The target is the copper chaperone PCu(A)C from Burkholderiaceae.

Target sequence: MKSTLAVERGWARWLPSERPAAAYMILENRGAQSVDLISASSPDYAHVSVHQSVVQDGKSKMVRVRRLTVPAHGEVGLMPGGYHLMLEQARRKIAPGNTIKIELHFSDSTTLETELPVRPPASN

Starting binder sequence: MSYNFKSEQDMIDFHREVIRELVDYGRREGLSEKEIWDSVFFVVYEKYGVPLSVIKRVIDEELAR

Here is the predicted structure of the unmutated complex.
């Protein structure tokens, strides 16, 4: 099935010592119906999940997001400081300059595959 | 991901280790102190649920080393 969904400007933030990485992207929906991102996976990481960073009572907090809506004729950003993919337990050595693969699973049964460049911690 | 710590000091010690490693990485990459401060704060802020005052204090301490 040909998708009206696309990934734009994706990349992953690497952290040393096998700490969880983060991934960012813009999800674009050219279709007439909203769809939700409901899960993600990767051959490169054992666990991939969607989270949102928020500040509450002077403390940062990371909240698991079960469904992330991509509006019809619109987009949603997974951007530093907001929504992001958390990437845990790398299955191979991954470092800045490498690429990783991500599969995104949507409520309409669409699956998108994308490759993301891996960047150093100070990237933005 | 969330961390469960036995005490406030254990939480601080854990985050100091992460912050120190990121500071060291930034120094090896030739970043300025401002660039290191901003990027380390952002990384810890985004990924770890800690009081912002703790993050700022520990970064300041590690950059002063």

Every structure and outcome here is a computed prediction, with no affinity measurement behind it.

## Lysine at 42

What happens with lysine in place of the binder's Phe42, whose ring rests against the target's Arg13, Pro80 and Gly81? The calculation disfavors the mutant relative to the starting design and finds no reliable binding arrangement. Lysine probably suffers both from lacking a flat packing surface and from bringing positive charge near an arginine.

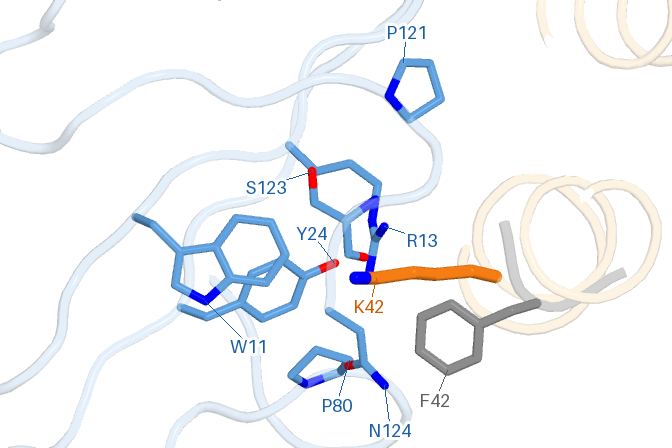
Lysine (orange) in place of Phe42 (gray), overlaid on the earlier pose, with target residues including Arg13 and Pro80 in blue. Dashes in these pictures mark polar contacts in a single prediction; the text goes by what most predictions agree on, which may be fewer bonds.

## Methionine at 25

The binder's Tyr25 lies against the target's Trp14 and Pro121. Can methionine serve in its place? This mutant is disfavored, and its position on the target is uncertain. Tryptophan and proline both pair well with aromatic rings, which a flexible methionine may imitate poorly.

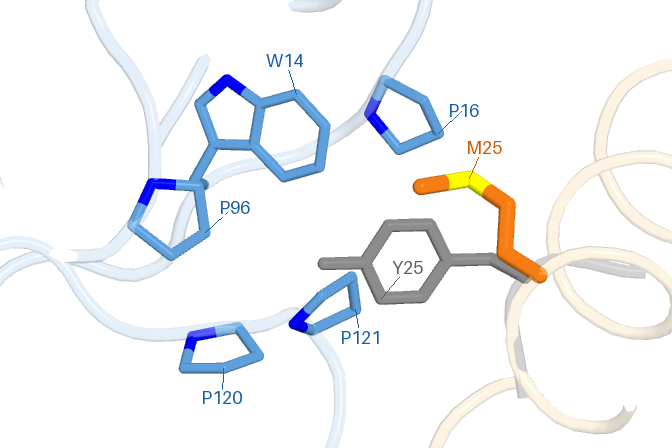
Methionine in place of Tyr25, overlaid on the earlier pose beside the target's Trp14 and Pro121.

## Glutamine at 46

The binder's Glu46 touches the target's Tyr24 and His84 and hydrogen-bonds to Tyr24 and the Gly81 backbone, while its own backbone bonds to the target's Ser53. How does glutamine fare in its place? The calculation disfavors it and yields no dependable complex. The two side chains are nearly the same shape, which suggests that the carboxylate itself matters.

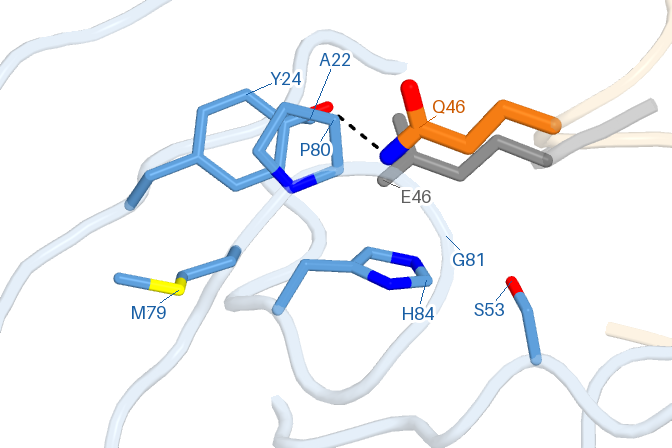
Glutamine in place of Glu46, with the target's Tyr24, Ser53, Gly81 and His84.

## Methionine at 21

What about methionine in place of the binder's Glu21, which hydrogen-bonds to the target's Ser17 and forms a salt bridge with its Arg19? The mutant is disfavored and cannot be placed with confidence. A likely reason is that a nonpolar side chain offers little to either polar partner.

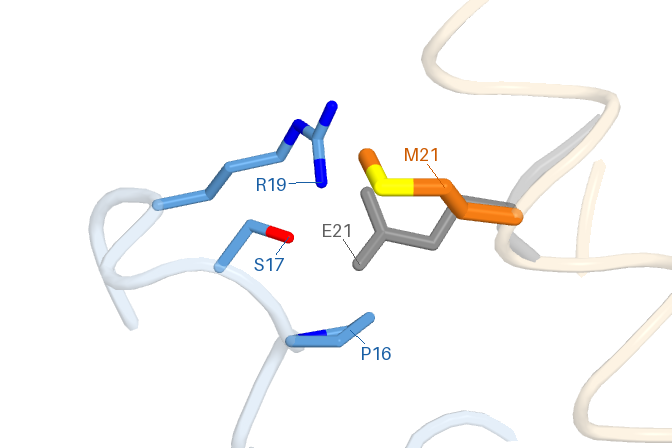
Methionine in place of Glu21, overlaid on the earlier pose near the target's Ser17 and Arg19.

## Valine at 52

Leu52, in the binder's third helix, shares a backbone hydrogen bond with the target's Gly58. Does valine in its place make a difference? The calculation rates the two about equally, so leucine stays. Valine only grazes Gly58, and the binder's Met1 and Glu46 lose their packing against the target's Met86 and His84, respectively. These losses apparently cost little.

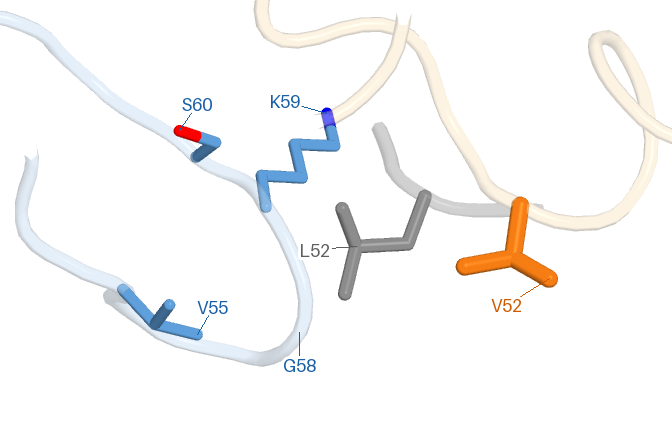
Valine in place of Leu52, near the target's Gly58 and Ser60.

## Tyrosine at 52

And tyrosine in place of the binder's Leu52, at that same backbone link to the target's Gly58? It is disfavored, with no trustworthy model of the complex. Since the smaller valine is tolerated, the large ring may be hard to accommodate beside this target loop.

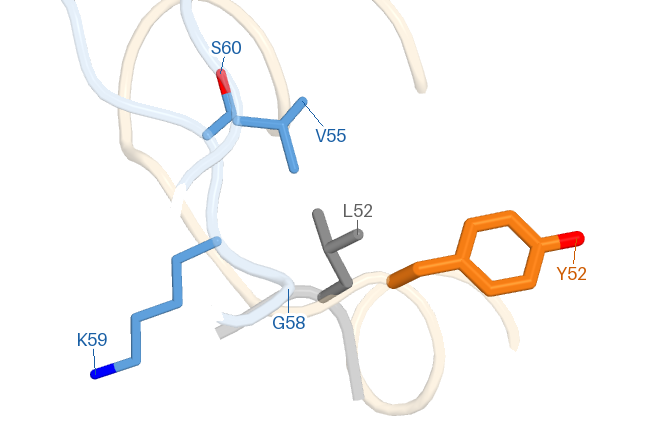
Tyrosine in place of Leu52, with the target's Val55, Gly58 and Ser60.

## Alanine at 45, aspartate at 49

The binder's Tyr45 leans on the target's Val55 and Ser60, bonding to the latter through its backbone, while the binder's Gly49 scarcely reaches the target's Lys59 and Ser60. What comes of alanine in place of Tyr45 together with aspartate in place of Gly49? The calculation strongly favors the pair, and this mutant becomes the running best.

Ala45 keeps the backbone bond, and Asp49 meets the target's Lys61 and hydrogen-bonds to its Met62 backbone. Elsewhere, the binder's Glu46 gains a salt bridge to the target's Arg13 while leaving His84, and the binder's Leu52 settles against Ser60. The new hydrogen bond, the removal of a bulky ring or both may improve the fit, but their shares cannot be separated.

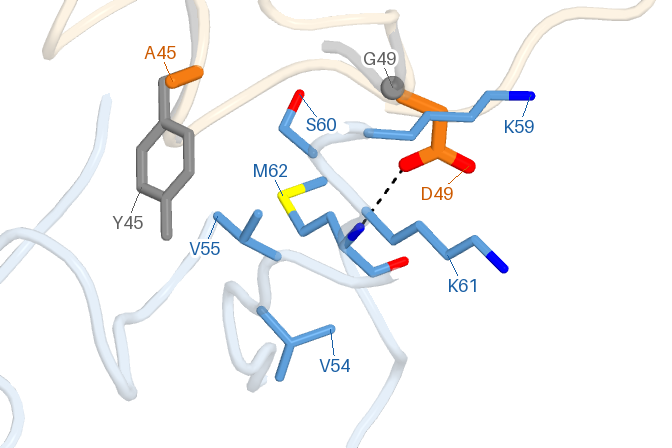
Alanine in place of Tyr45 and aspartate in place of Gly49, along the target's Val55, Ser60, Lys61 and Met62.

## Aspartate at 46

The binder's Glu46 now pairs with the target's Arg13 as well as bonding to Tyr24, Ser53 and Gly81. Can aspartate stand in its place? The calculation disfavors it. Asp46 still hydrogen-bonds to those three, but the salt bridge is gone, and the binder's Phe42 and Lys47 lose packing against the target's Arg13 and Leu15, respectively. The charge seems to need glutamate's extra reach.

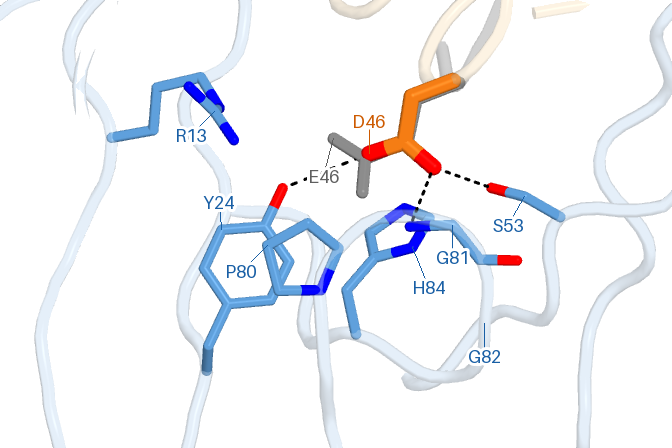
Aspartate in place of Glu46, among the target's Arg13, Tyr24, Ser53 and Gly81.

## Threonine at 46, valine at 47

Next to Glu46 and its polar network, the binder's Lys47 touches the target's Leu15 and Pro20 and hydrogen-bonds to the backbone of Pro20 and Ala21. What follows from threonine in place of Glu46 and valine in place of Lys47? The mutant is disfavored.

Thr46 retains only its backbone bond to the target's Ser53, Val47 makes little contact, and the binder's Phe42 loses the target's Arg13. Both side chains may be too short, though neither can be blamed alone.

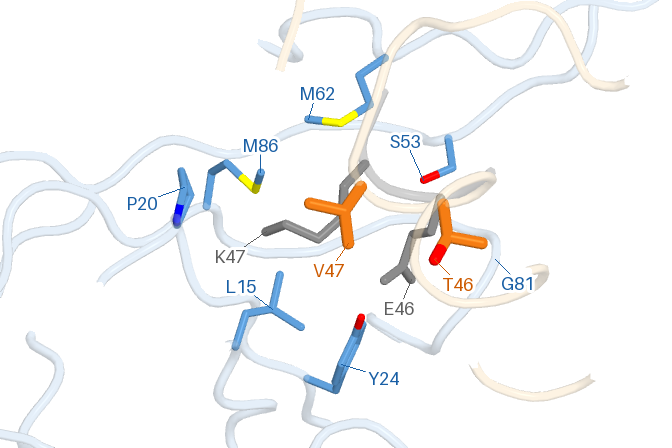
Threonine in place of Glu46 and valine in place of Lys47, with the target's Leu15, Pro20, Tyr24 and Ser53.

## Proline at 1

What does proline do in place of the binder's Met1, which sits against the target's Pro20 and Met86? It is favored by the calculation and joins the running best. Pro1 touches the same two residues, so the contacts do not explain the gain, although a stiffer chain end might help.

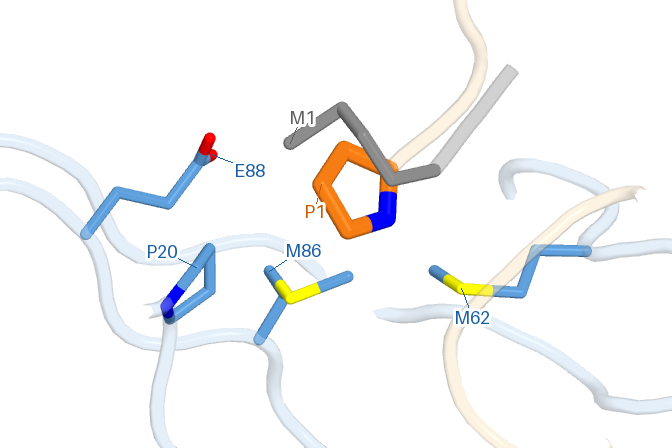
Proline in place of Met1, beside the target's Pro20 and Met86.

## Serine at 14

Phe14, in the binder's first helix, only brushes the target's Arg19. How does serine do in its place? The calculation strongly disfavors it, and no convincing complex emerges. So slight a contact cannot account for that. The phenylalanine may instead support the binder's own fold, holding the interface helices in position.

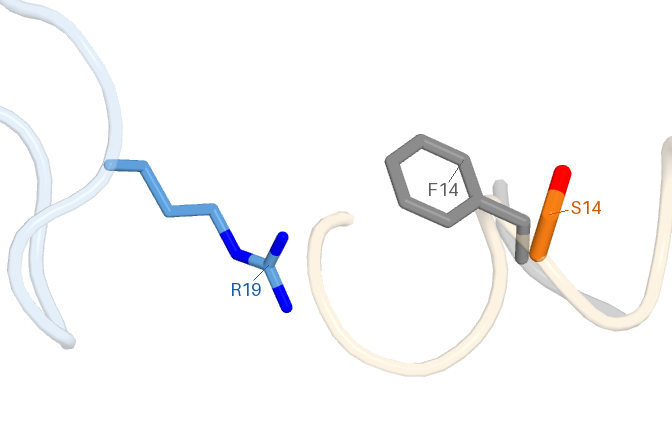
Serine in place of Phe14, overlaid on the earlier pose near the target's Arg19.

## Leucine at 46

How about leucine in place of the binder's Glu46, the partner of the target's Arg13, Tyr24, Ser53 and Gly81? This mutant is strongly disfavored, with its placement unresolved. Leucine's side chain can form neither salt bridges nor hydrogen bonds, so it probably leaves this polar site unsatisfied.

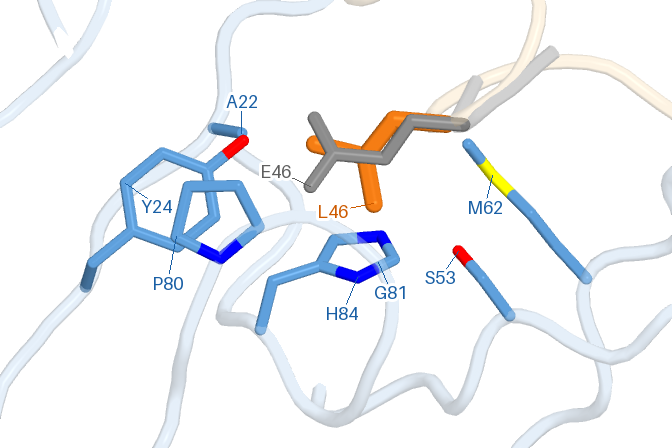
Leucine in place of Glu46, with the target's Tyr24, Ser53 and Gly81.

## Valine at 22, asparagine at 50

The binder's Leu22 contacts the target's Pro16 and Pro121, and its Val50 makes backbone hydrogen bonds with the target's Ser60. What is the effect of valine in place of Leu22 plus asparagine in place of Val50? The calculation strongly disfavors the combination.

Asn50 keeps the backbone bonds, but Val22 reaches only Pro121. The binder's Glu46 loses its bonds to the target's Arg13 and Ser53, and its Pro1 leaves the target's Pro20. New packing appears at the target's His84, Pro120 and Ala122, suggesting a shifted, poorer fit that either replacement could cause.

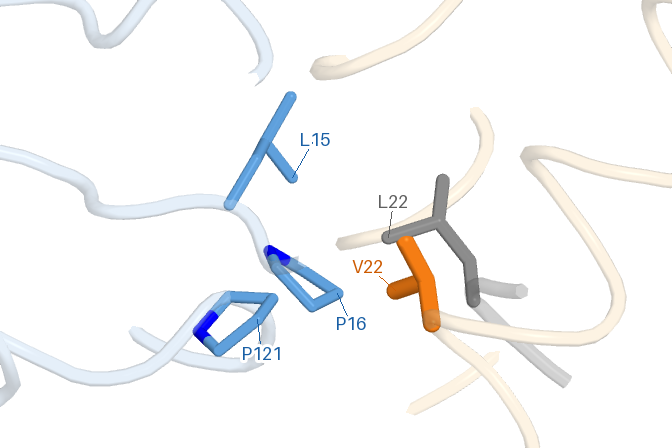
Valine in place of Leu22, near the target's Pro16 and Pro121.

## Methionine at 47

In the running best, Lys47 lies against the target's Pro20 and bonds to the backbone of Pro20 and Ala21. What if methionine takes its place? The calculation favors the mutant, which becomes the new running best. Met47 gives up the hydrogen bonds and nestles among the target's Leu15, Ala21, Ala22 and Met86. This nonpolar patch plausibly suits a long, uncharged side chain, one that reaches further than valine and avoids the cost of burying lysine's charge.

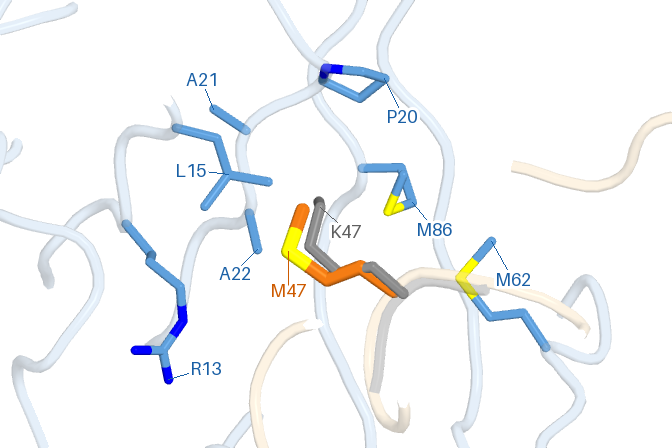
Methionine in place of Lys47, among the target's Leu15, Ala21, Ala22 and Met86.

## Glutamate at 25, glycine at 49

The binder's Tyr25 meets the target's Trp14 and Pro121, and its Asp49 engages the target's Lys61 and Met62. Where does glutamate in place of Tyr25, with glycine in place of Asp49, leave the design? It is strongly disfavored and has no reliable bound model. Losing the ring would fit the earlier methionine result at 25, but removing aspartate's hydrogen bond may also contribute.

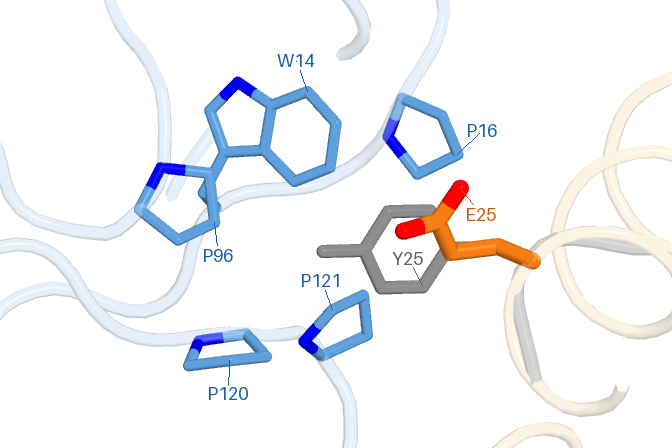
Glutamate in place of Tyr25, overlaid on the earlier pose beside the target's Trp14 and Pro121.

## Glutamine at 43, tyrosine at 49

The binder's Val43 rests on the target's Arg13 and Leu15, while its Asp49 touches the target's Lys61 and bonds to the Met62 backbone. How do glutamine in place of Val43 and tyrosine in place of Asp49 fare together? The calculation strongly disfavors them.

Gln43 keeps Arg13 but trades Leu15 for packing and a hydrogen bond at the target's Pro121. The binder's Met47 also leaves Leu15, picking up the target's Pro20, and Tyr49 keeps only Lys61. The cost may come from uncovering Leu15, losing the Met62 bond or both.

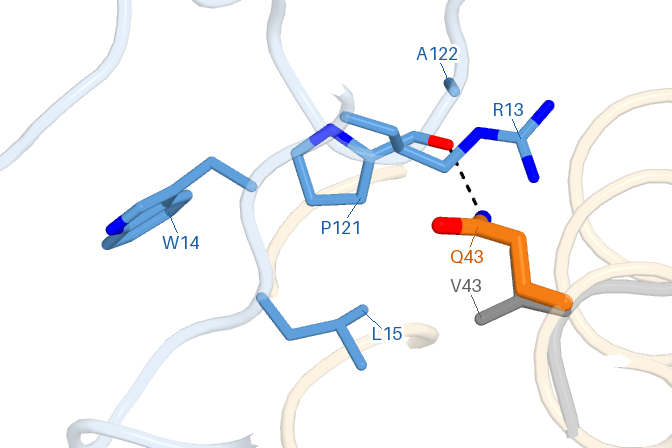
Glutamine in place of Val43, with the target's Arg13, Leu15 and Pro121.

## Serine at 49

What about serine in place of the binder's Asp49, at those same contacts with the target's Lys61 and Met62? The calculation has no clear preference, so aspartate stays. Ser49 no longer leans on Lys61 but still bonds to the Met62 backbone, which suggests that a small hydrogen-bonding side chain suffices, even without a charge.

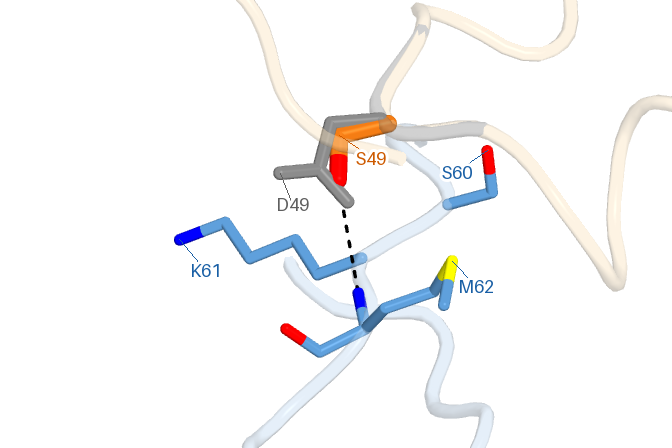
Serine in place of Asp49, beside the target's Lys61 and Met62.

## What the target wants

The best design overall carries Pro1, Ala45, Met47 and Asp49. The calculation strongly favors it over the start and models its interface with confidence.

Final binder sequence: PSYNFKSEQDMIDFHREVIRELVDYGRREGLSEKEIWDSVFFVVAEMYDVPLSVIKRVIDEELAR

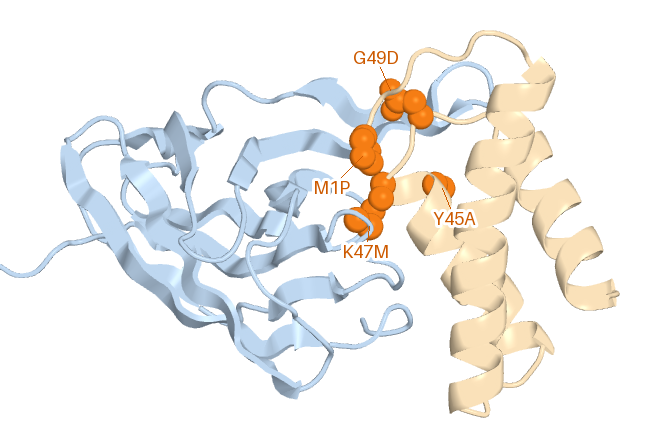
The final complex, with the target pale blue, the binder pale orange and the side chains that differ from the start as orange spheres.

The predictions favor a binder with glutamate at 46, reaching the target's Arg13, Tyr24 and Gly81, and another at 21 for the target's Ser17 and Arg19. They favor aromatic rings at 25, against the target's Trp14 and Pro121, and at 42, against its Pro80 and Gly81. Methionine suits the nonpolar patch facing 47, and proline suits position 1. Paired replacements suggest, less firmly, keeping Leu22, Val43 and a small residue at 45. Near the backbone bonds to the target's Ser60, position 49 does well with a small polar side chain that bonds to the target's Met62.

The same predictions argue against shortening or neutralizing the binder's Glu46, putting lysine at 42 or placing a bulky ring at 52. They also favor keeping its Phe14, however little of the target that residue touches.